User: The target is the flagellar secretion chaperone FliS from Gammaproteobacteria: MYNKGLKAYASVGVSNQVVTADPYRVIQMLLQGALDKMAYAKGAIERKDFAAKAENLTKSVAIVNALQDALDMDVKAEVTNNLFDLYSFIIDQLTDVSVDNDITKLEETMFVLRQIKEGWDAIPVSAREEGLRMQAERQAAGA

The starting antibody Fv, numbered sequentially along each chain, is: VH: QITLKESGPTLVKPTQTLTLTCTFSGFSLSTSGVNVSWIRQPPGKALEWLASIFLKDYKSYNPSLKSRLTVTKDTSKNQVVLTMTNMDPVDTATYYCARKVSPSRFYWGQGTLVTVSS VL: DIQMTQSPSSLSTSVGDRVTITCRASQDISKYLAWYQQKPGKAPKLLIYDASTLESGVASRFSGSGSGTDFTFTISSLQPEDVATYFCQQHKNFRLTFGQGTKLEIK

Predicted complex (target, then binder):
């Protein structure tokens, strides 16, 4: 499950920056990649380049889907449930923006995802190492 | 340990506003971002999602009913409140609140039947 | 909206028989599907979540399978207490949608 989630994250357009040994870094890159695509889509809407908008929103939705699918659902924590719901909310909002070109909605959506990224970036190294150890133990037990 | 219970009127006249309350025991809404959803079931028919509220104040509504629905939290009373305006006999249903315990798992209240009739 | 098409709408069979109910989603919902049992006048009871994971305290004769768009619910050996209506539910997005239900009866 963990390794399958990493492959899903890697496949959505974080090509030459994929780091196979550090899943926290991979998630950080995906979060930033989704934000970058939303920013490109915002610029495209502003200049009425609707082909560029569609391309970048589609890529952003694909990245957020991958982030959602990679959540470790075996860890039953309130934060995991909240992240799942926030990713669903973001996908719904981006889908609406692809139809209505609402820049305010897009900016609000970017703010929500930025809050998630800030929380992910703030995880201490010691907590990341403990999380990786616990994940490895579950994978070894559950093969 | 965590329970939820729907309360409100069982009979409402057409055009009136329905207010339903979901009351929680076993935790505090002031410290939890739990997803709470309102779902109804007309007699003999399928379940229909109405609204959800989660985290501090993120809300989502069934688009076909959005103009008639409001969902709020009252953290001082540990309650989630649904308001539905302009009730009609077709809105006769059992109304449930449900809380999300994981992305795919909900625990449901017992439901309250609301009849809309003159 | 993600439409959930459930079949059959009703089923009458004998104690001990195998029961199969299907749901089809109008778009890919991954594994984000649950199965519920509902008896008259009662709230829905969760049986299976994440398409195939049995809820705690639920009898092992109940099972689920599938992913993507096609999902199956099975009762391996029907018991008298299983008379109920069964629903699928998706939660890929916030607008939860439900199958129309399958009313299960015993001959």
């Amino acid at each position: 499950m963990y390794n399958k989630g990493l492959k899903a994250y890697a496949s959505v357009g974080v090509s030459n920056q994929v780091v196979t040994a550090d899943p926290y870094r991979v998630i950080q890159m995906l979060l930033q990649g989704a934000l970058d695509k939303m920013a490109y889509a915002k610029g495209a809407i502003e200049r009425k380049d609707f082909a560029a908008k569609a391309e970048n929103l589609t890529k952003s939705v694909a990245i957020v889907n991958a982030l959602q699918d990679a959540l470790d659902m075996d860890v039953k924590a309130e934060v995991t449930n909240n992240l799942f719901d926030l990713y669903s909310f973001i996908i719904d909002q981006l889908t609406d923006v692809s139809v209505d070109n609402d820049i305010t909605k897009l900016e609000e959506t970017m703010f929500v995802l930025r809050q998630i990224k800030e929380g992910w970036d703030a995880i201490p190294v010691s907590a990341r190492e403990e999380g990786l150890r616990m994940q490895a133990e579950r994978q070894a037990a559950g093969a | 340990q965590i329970t939820l219970k729907e309360s409100g009127p069982t009979l409402v006249k057409p055009t009136q506003t329905l207010t339903l309350t979901c009351t929680f025991s076993g935790f505090s809404l002031s410290t939890s971002g739990v997803n709470v959803s309102w779902i109804r079931q007309p007699p003999g028919k399928a379940l229909e999602w109405l609204a959800s509220i989660f985290l501090k104040d993120y809300k989502s509504y069934n688009p076909s009913l959005k103009s008639r629905l409001t969902v709020t939290k009252d953290t001082s009373k540990n309650q989630v409140v649904l308001t539905m305006t302009n009730m009609d006999p077709v809105d006769t249903a059992t109304y449930y609140c449900a809380r999300k315990v994981s992305p795919s798992r909900f625990y449901w209240g017992q439901g309250t039947l609301v009849t809309v009739s003159s | 909206d993600i439409q959930m098409t459930q079949s059959p709408s009703s089923l009458s069979t004998s104690v001990g028989d195998r029961v199969t109910i299907t749901c089809r989603a109008s778009q890919d919902i991954s594994k984000y599907l649950a199965w519920y049992q509902q008896k008259p006048g009662k709230a829905p009871k969760l049986l299976i979540y994440d398409a195939s994971t049995l809820e705690s305290g639920v009898a092992s004769r109940f099972s689920g399978s599938g992913s993507g768009t096609d999902f199956t619910f099975t009762i391996s050996s029907l018991q008298p207490e299983d008379v109920a209506t069964y629903f699928c539910q998706q939660h890929k997005n916030f607008r939860l949608t439900f199958g129309q239900g399958t009313k299960l009866e015993i001959k």

All structures and binding outcomes here come from computed models, not measurements. What does heavy-chain F54K do?

Expert: It scores below the starting design. In CDR-H2, F54 rests against target D85, L86 and F89, whereas the lysine design cannot be placed reliably. Its contacts are therefore unknown, but a flexible, charged side chain probably substitutes poorly for a ring on this partly hydrophobic patch.

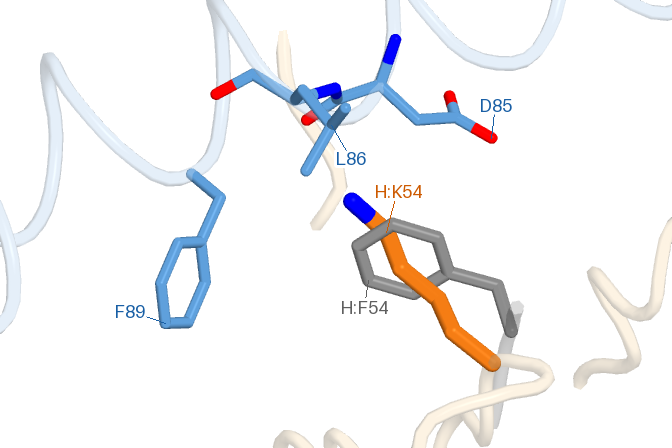
Heavy-chain F54K is overlaid on the earlier pose near target D85, L86 and F89, with the old side chain gray, the new one orange and target residues blue. Dashes in these pictures mark polar contacts in a single prediction; only those that persist from model to model count as bonds in the text.

User: What about light-chain F94Q?

Expert: It comes out ahead in the prediction and becomes the running best. In CDR-L3, F94 lies against target D85 and F89. Glutamine instead hydrogen-bonds to the target's D85 backbone, touches S88 and bonds to D92 through its own backbone. Light-chain N93 and R95 also gain contact with target D92, while heavy-chain F54 and K100 lose some packing. A polar residue seems to seat this loop better on the acidic helix.

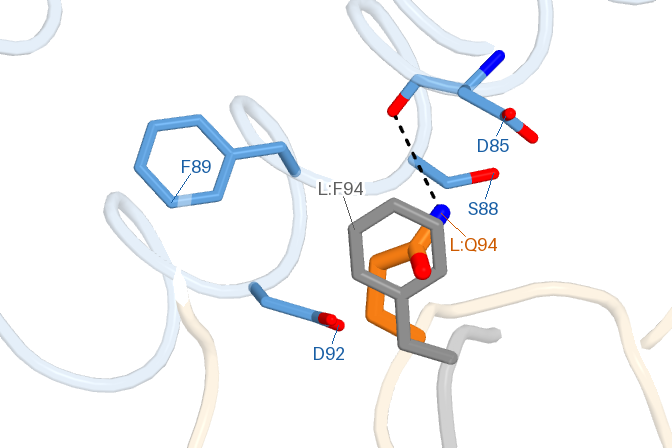
Light-chain F94Q is shown with target D85, S88, F89 and D92.

User: How does light-chain Y32I fare?

Expert: Predicted binding is about unchanged, so Y32 stays. This CDR-L1 tyrosine contacts target F84 and hydrogen-bonds to target D69. Isoleucine keeps only the F84 contact, suggesting that hydrophobic packing matters more here than the hydroxyl.

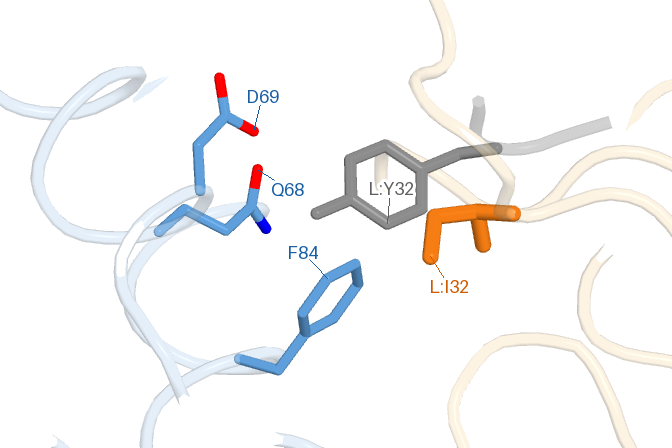
Light-chain Y32I appears beside target Q68, D69 and F84.

User: And light-chain R95L?

Expert: The calculation disfavors it. The CDR-L3 arginine lies against target D92 and forms a salt bridge with target D96, while leucine only grazes D92. Removing a positive charge beside these carboxylates is the likely cost.

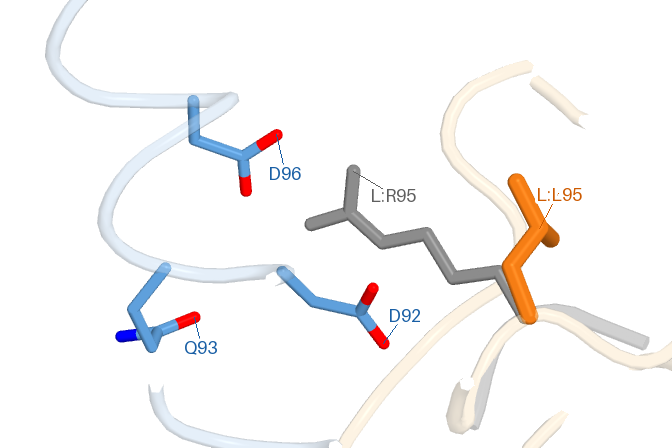
Light-chain R95L is drawn with target D92, Q93 and D96.

User: What happens with heavy-chain F54V?

Expert: It falls far behind the running best in the prediction. Phenylalanine covers target D85 and F89, and the valine design has no dependable modeled arrangement. Since valine is hydrophobic too, the ring's size and reach probably matter.

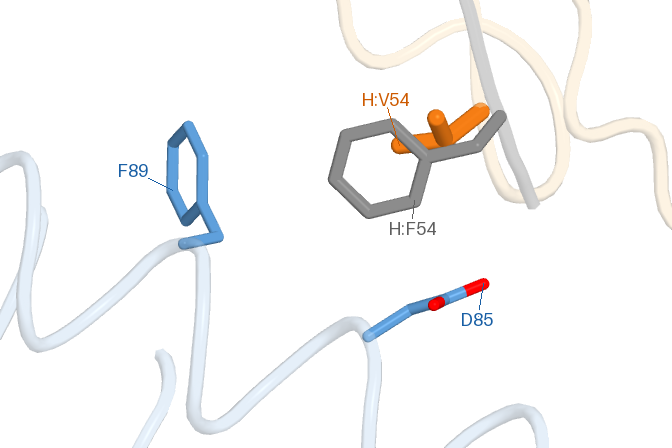
Heavy-chain F54V is superimposed on the earlier pose beside target D85 and F89.

User: What does light-chain N93R do?

Expert: Predicted binding is much stronger, and the mutation joins light-chain F94Q in the running best. Asparagine touches and hydrogen-bonds to target D92. Arginine gives up that bond but lies along both I91 and D92 of the target. Its long side chain plausibly buries more surface while bringing positive charge to an acidic region.

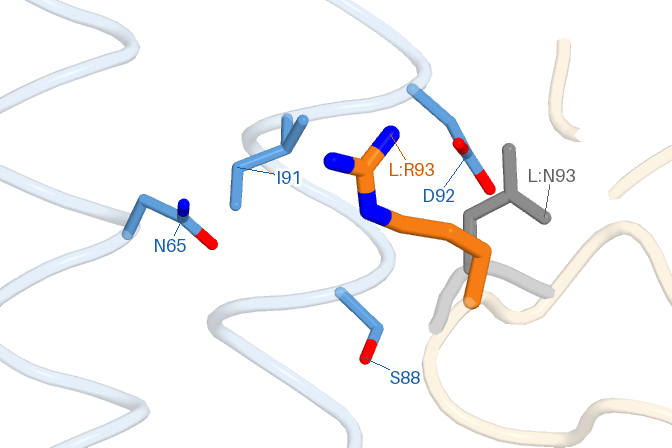
Light-chain N93R is shown among target N65, S88, I91 and D92.

User: How about light-chain R95K?

Expert: It scores level with the running best, which keeps R95. Lysine retains the backbone hydrogen bond to target D92 but loses arginine's packing there and its salt bridge to target D96. Taken with the leucine result, this suggests that positive charge counts for more than that particular bridge.

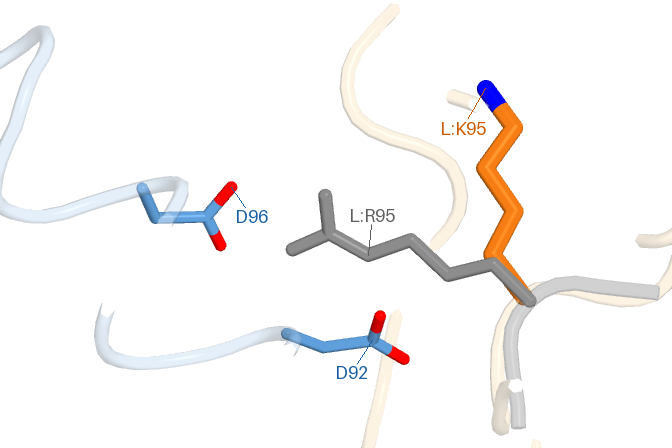
Light-chain R95K appears with target D92 and D96.

User: And light-chain Q94N?

Expert: The calculation has no clear preference, so Q94 remains. Glutamine hydrogen-bonds to the target's D85 side chain and backbone, rests on S88 and F89, and bonds through its backbone to D92. The shorter asparagine keeps the bond to the D85 backbone and makes its own backbone bond to S88. Either amide appears to serve.

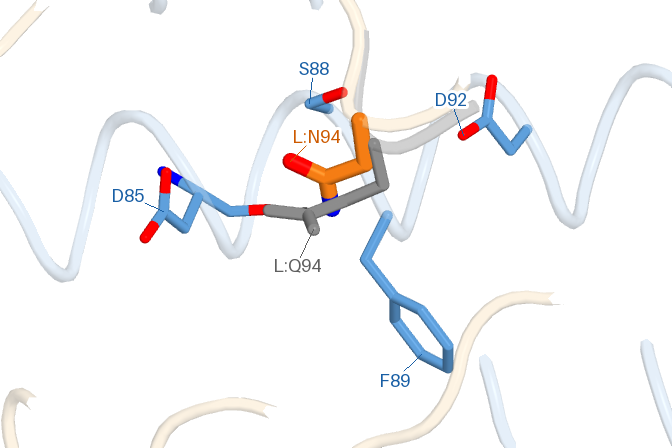
Light-chain Q94N is drawn beside target D85, S88, F89 and D92.

User: What comes of heavy-chain S32K?

Expert: It roughly ties in the prediction and is not carried forward. In the running best, this CDR-H1 serine has no consistent target contact. Lysine reaches target E78, but through packing, without a salt bridge, and that apparently adds little.

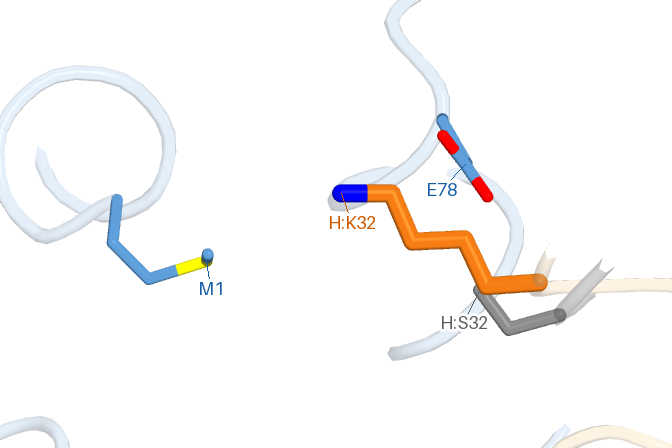
Heavy-chain S32K is shown with target M1 and E78.

User: How does light-chain K92S compare?

Expert: It scores below the running best. The CDR-L3 lysine hydrogen-bonds to target N65 and forms a salt bridge with target D69. Serine loses both, preserving only the backbone bond to target S88. Light-chain Y32 picks up a hydrogen bond to that same D69, which seemingly cannot replace lysine's reach and charge.

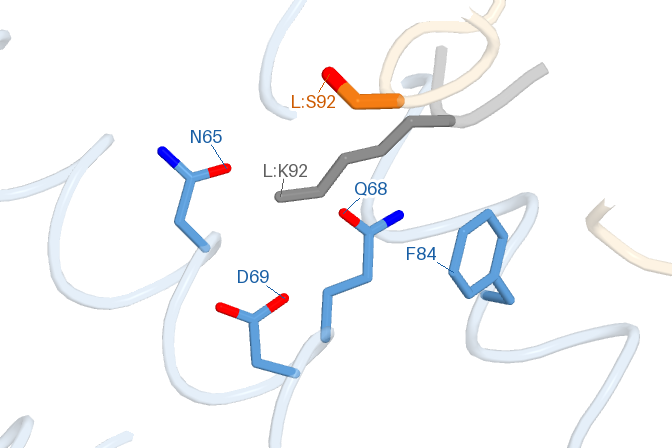
Light-chain K92S appears near target N65, Q68, D69 and F84.

User: What about heavy-chain G33H?

Expert: Predicted binding hardly moves, and glycine stays. G33 in CDR-H1 only brushes target E78, and histidine finds no lasting contact, so little seems gained or lost.

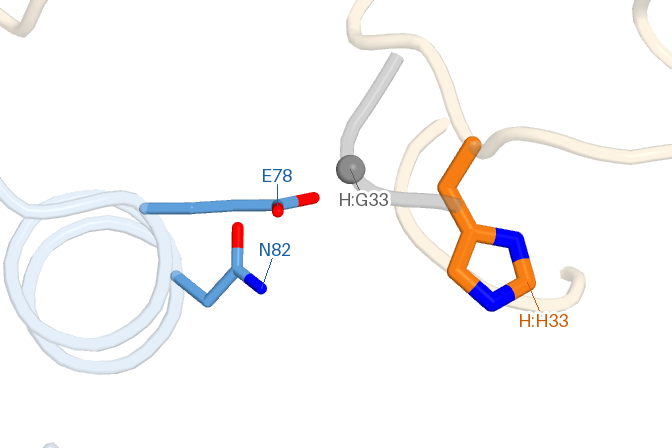
Heavy-chain G33H is drawn with target E78 and N82.

User: What does light-chain Y32R do?

Expert: It is strongly disfavored by the calculation. Tyrosine sits against target F84, while the arginine design's placement is too uncertain to read contacts from. Because isoleucine is tolerated, charge at a hydrophobic contact is a plausible problem.

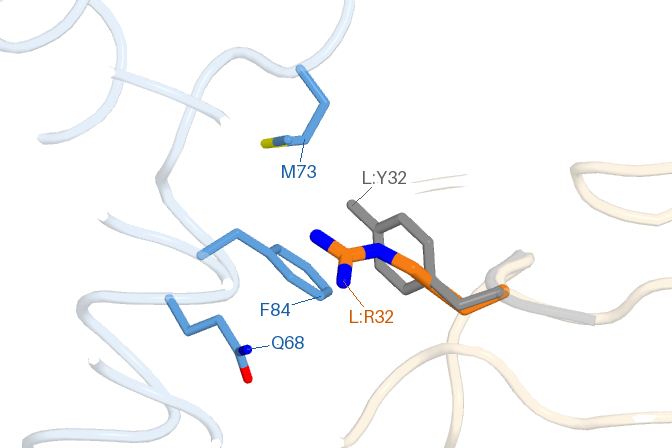
Light-chain Y32R is overlaid on the earlier pose near target Q68, M73 and F84.

User: And light-chain H91S?

Expert: This design scores above the running best and replaces it. Histidine and serine alike make only glancing contact with target F84 from CDR-L3, and light-chain Q94 loses its hydrogen bond to the target's D85 side chain. The contacts do not explain the gain.

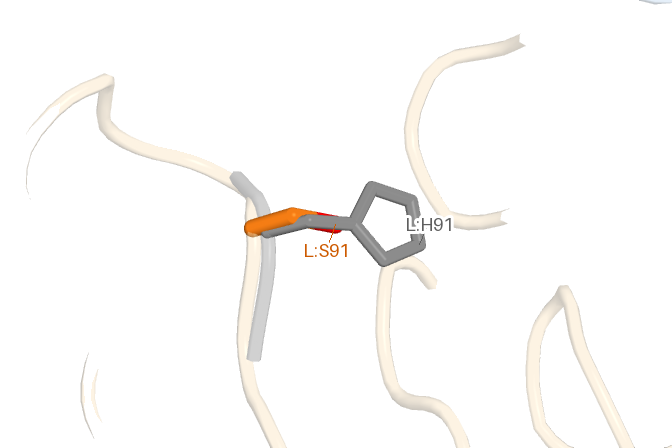
Light-chain H91S is shown with no target residue near enough to draw.

User: How does light-chain R93Q fare?

Expert: Predicted binding is weaker, so R93 stays. In the running best, arginine lies along target I91 and D92 and also forms a salt bridge with D92. Glutamine merely skims those residues and target S88, supporting the idea that length and charge both help.

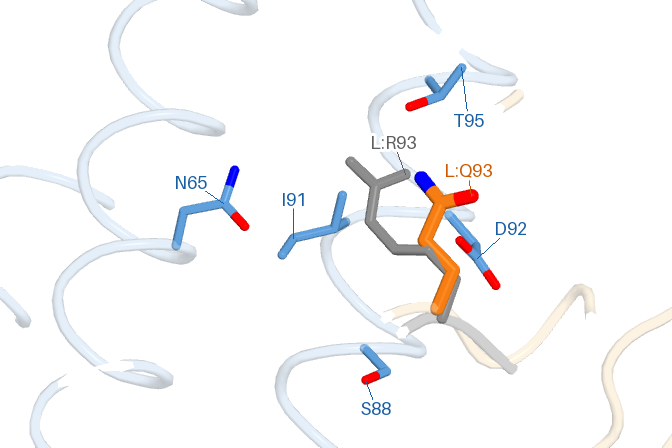
Light-chain R93Q appears among target N65, S88, I91, D92 and T95.

User: What does light-chain Y32R do with light-chain H91S present?

Expert: It comes out behind in the prediction. Here arginine does rest against target F84, as tyrosine does, so a lost contact is not the explanation. A charged group may simply be a poorer partner for that ring than tyrosine or isoleucine.

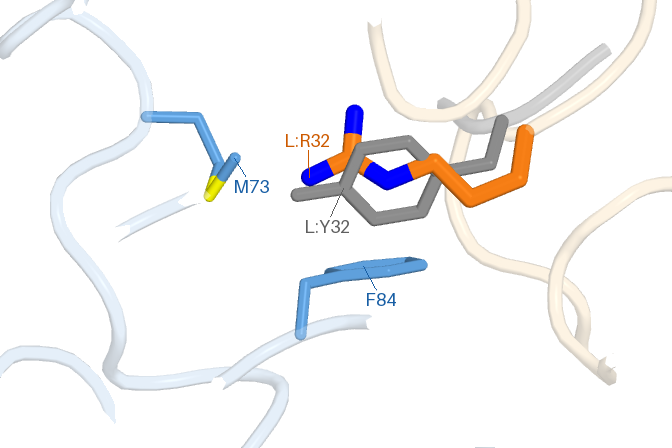
Light-chain Y32R is drawn beside target M73 and F84.

User: Which design is best overall?

Expert: Light-chain H91S/N93R/F94Q, with the heavy chain unchanged, scores far above the start and has a confidently modeled interface. Its sequence is: VH: QITLKESGPTLVKPTQTLTLTCTFSGFSLSTSGVNVSWIRQPPGKALEWLASIFLKDYKSYNPSLKSRLTVTKDTSKNQVVLTMTNMDPVDTATYYCARKVSPSRFYWGQGTLVTVSS VL: DIQMTQSPSSLSTSVGDRVTITCRASQDISKYLAWYQQKPGKAPKLLIYDASTLESGVASRFSGSGSGTDFTFTISSLQPEDVATYFCQQSKRQRLTFGQGTKLEIK

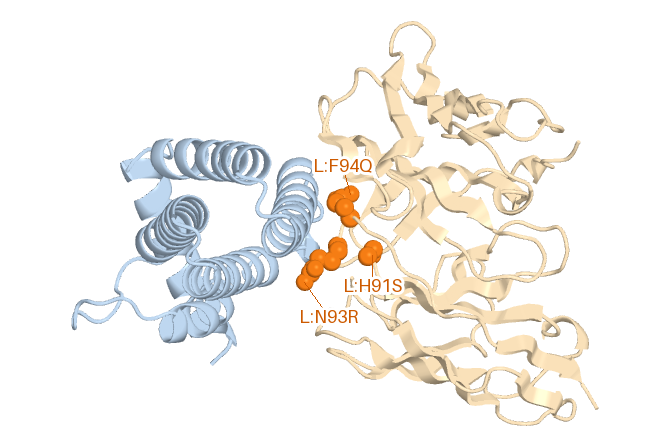
The whole complex shows the target in pale blue, the binder in pale orange and light-chain H91S/N93R/F94Q as orange spheres.

User: What does this target want from a binder?

Expert: The predictions favor a polar, positively charged CDR-L3 against the target's acidic helices. Light-chain K92 meets target N65, Q68 and D69, light-chain R93 meets target I91 and D92, and arginine or lysine suits light-chain 95. They also favor an amide at light-chain 94 and, for unclear reasons, serine over histidine at light-chain 91.

Hydrophobic contacts complement these, with phenylalanine at heavy-chain 54 against target F89, and tyrosine or isoleucine at light-chain 32 against target F84. Heavy-chain N35 and K100 bond to target D85, and heavy-chain L55, Y58 and P103 add packing, though no mutation tests them.

The calculation disfavors neutral replacements for the basic CDR-L3 residues, lysine or valine at heavy-chain 54, and arginine at light-chain 32. Positive charge is predicted to help where CDR-L3 faces carboxylates, but not in place of the hydrophobic contacts with the target's aromatic rings.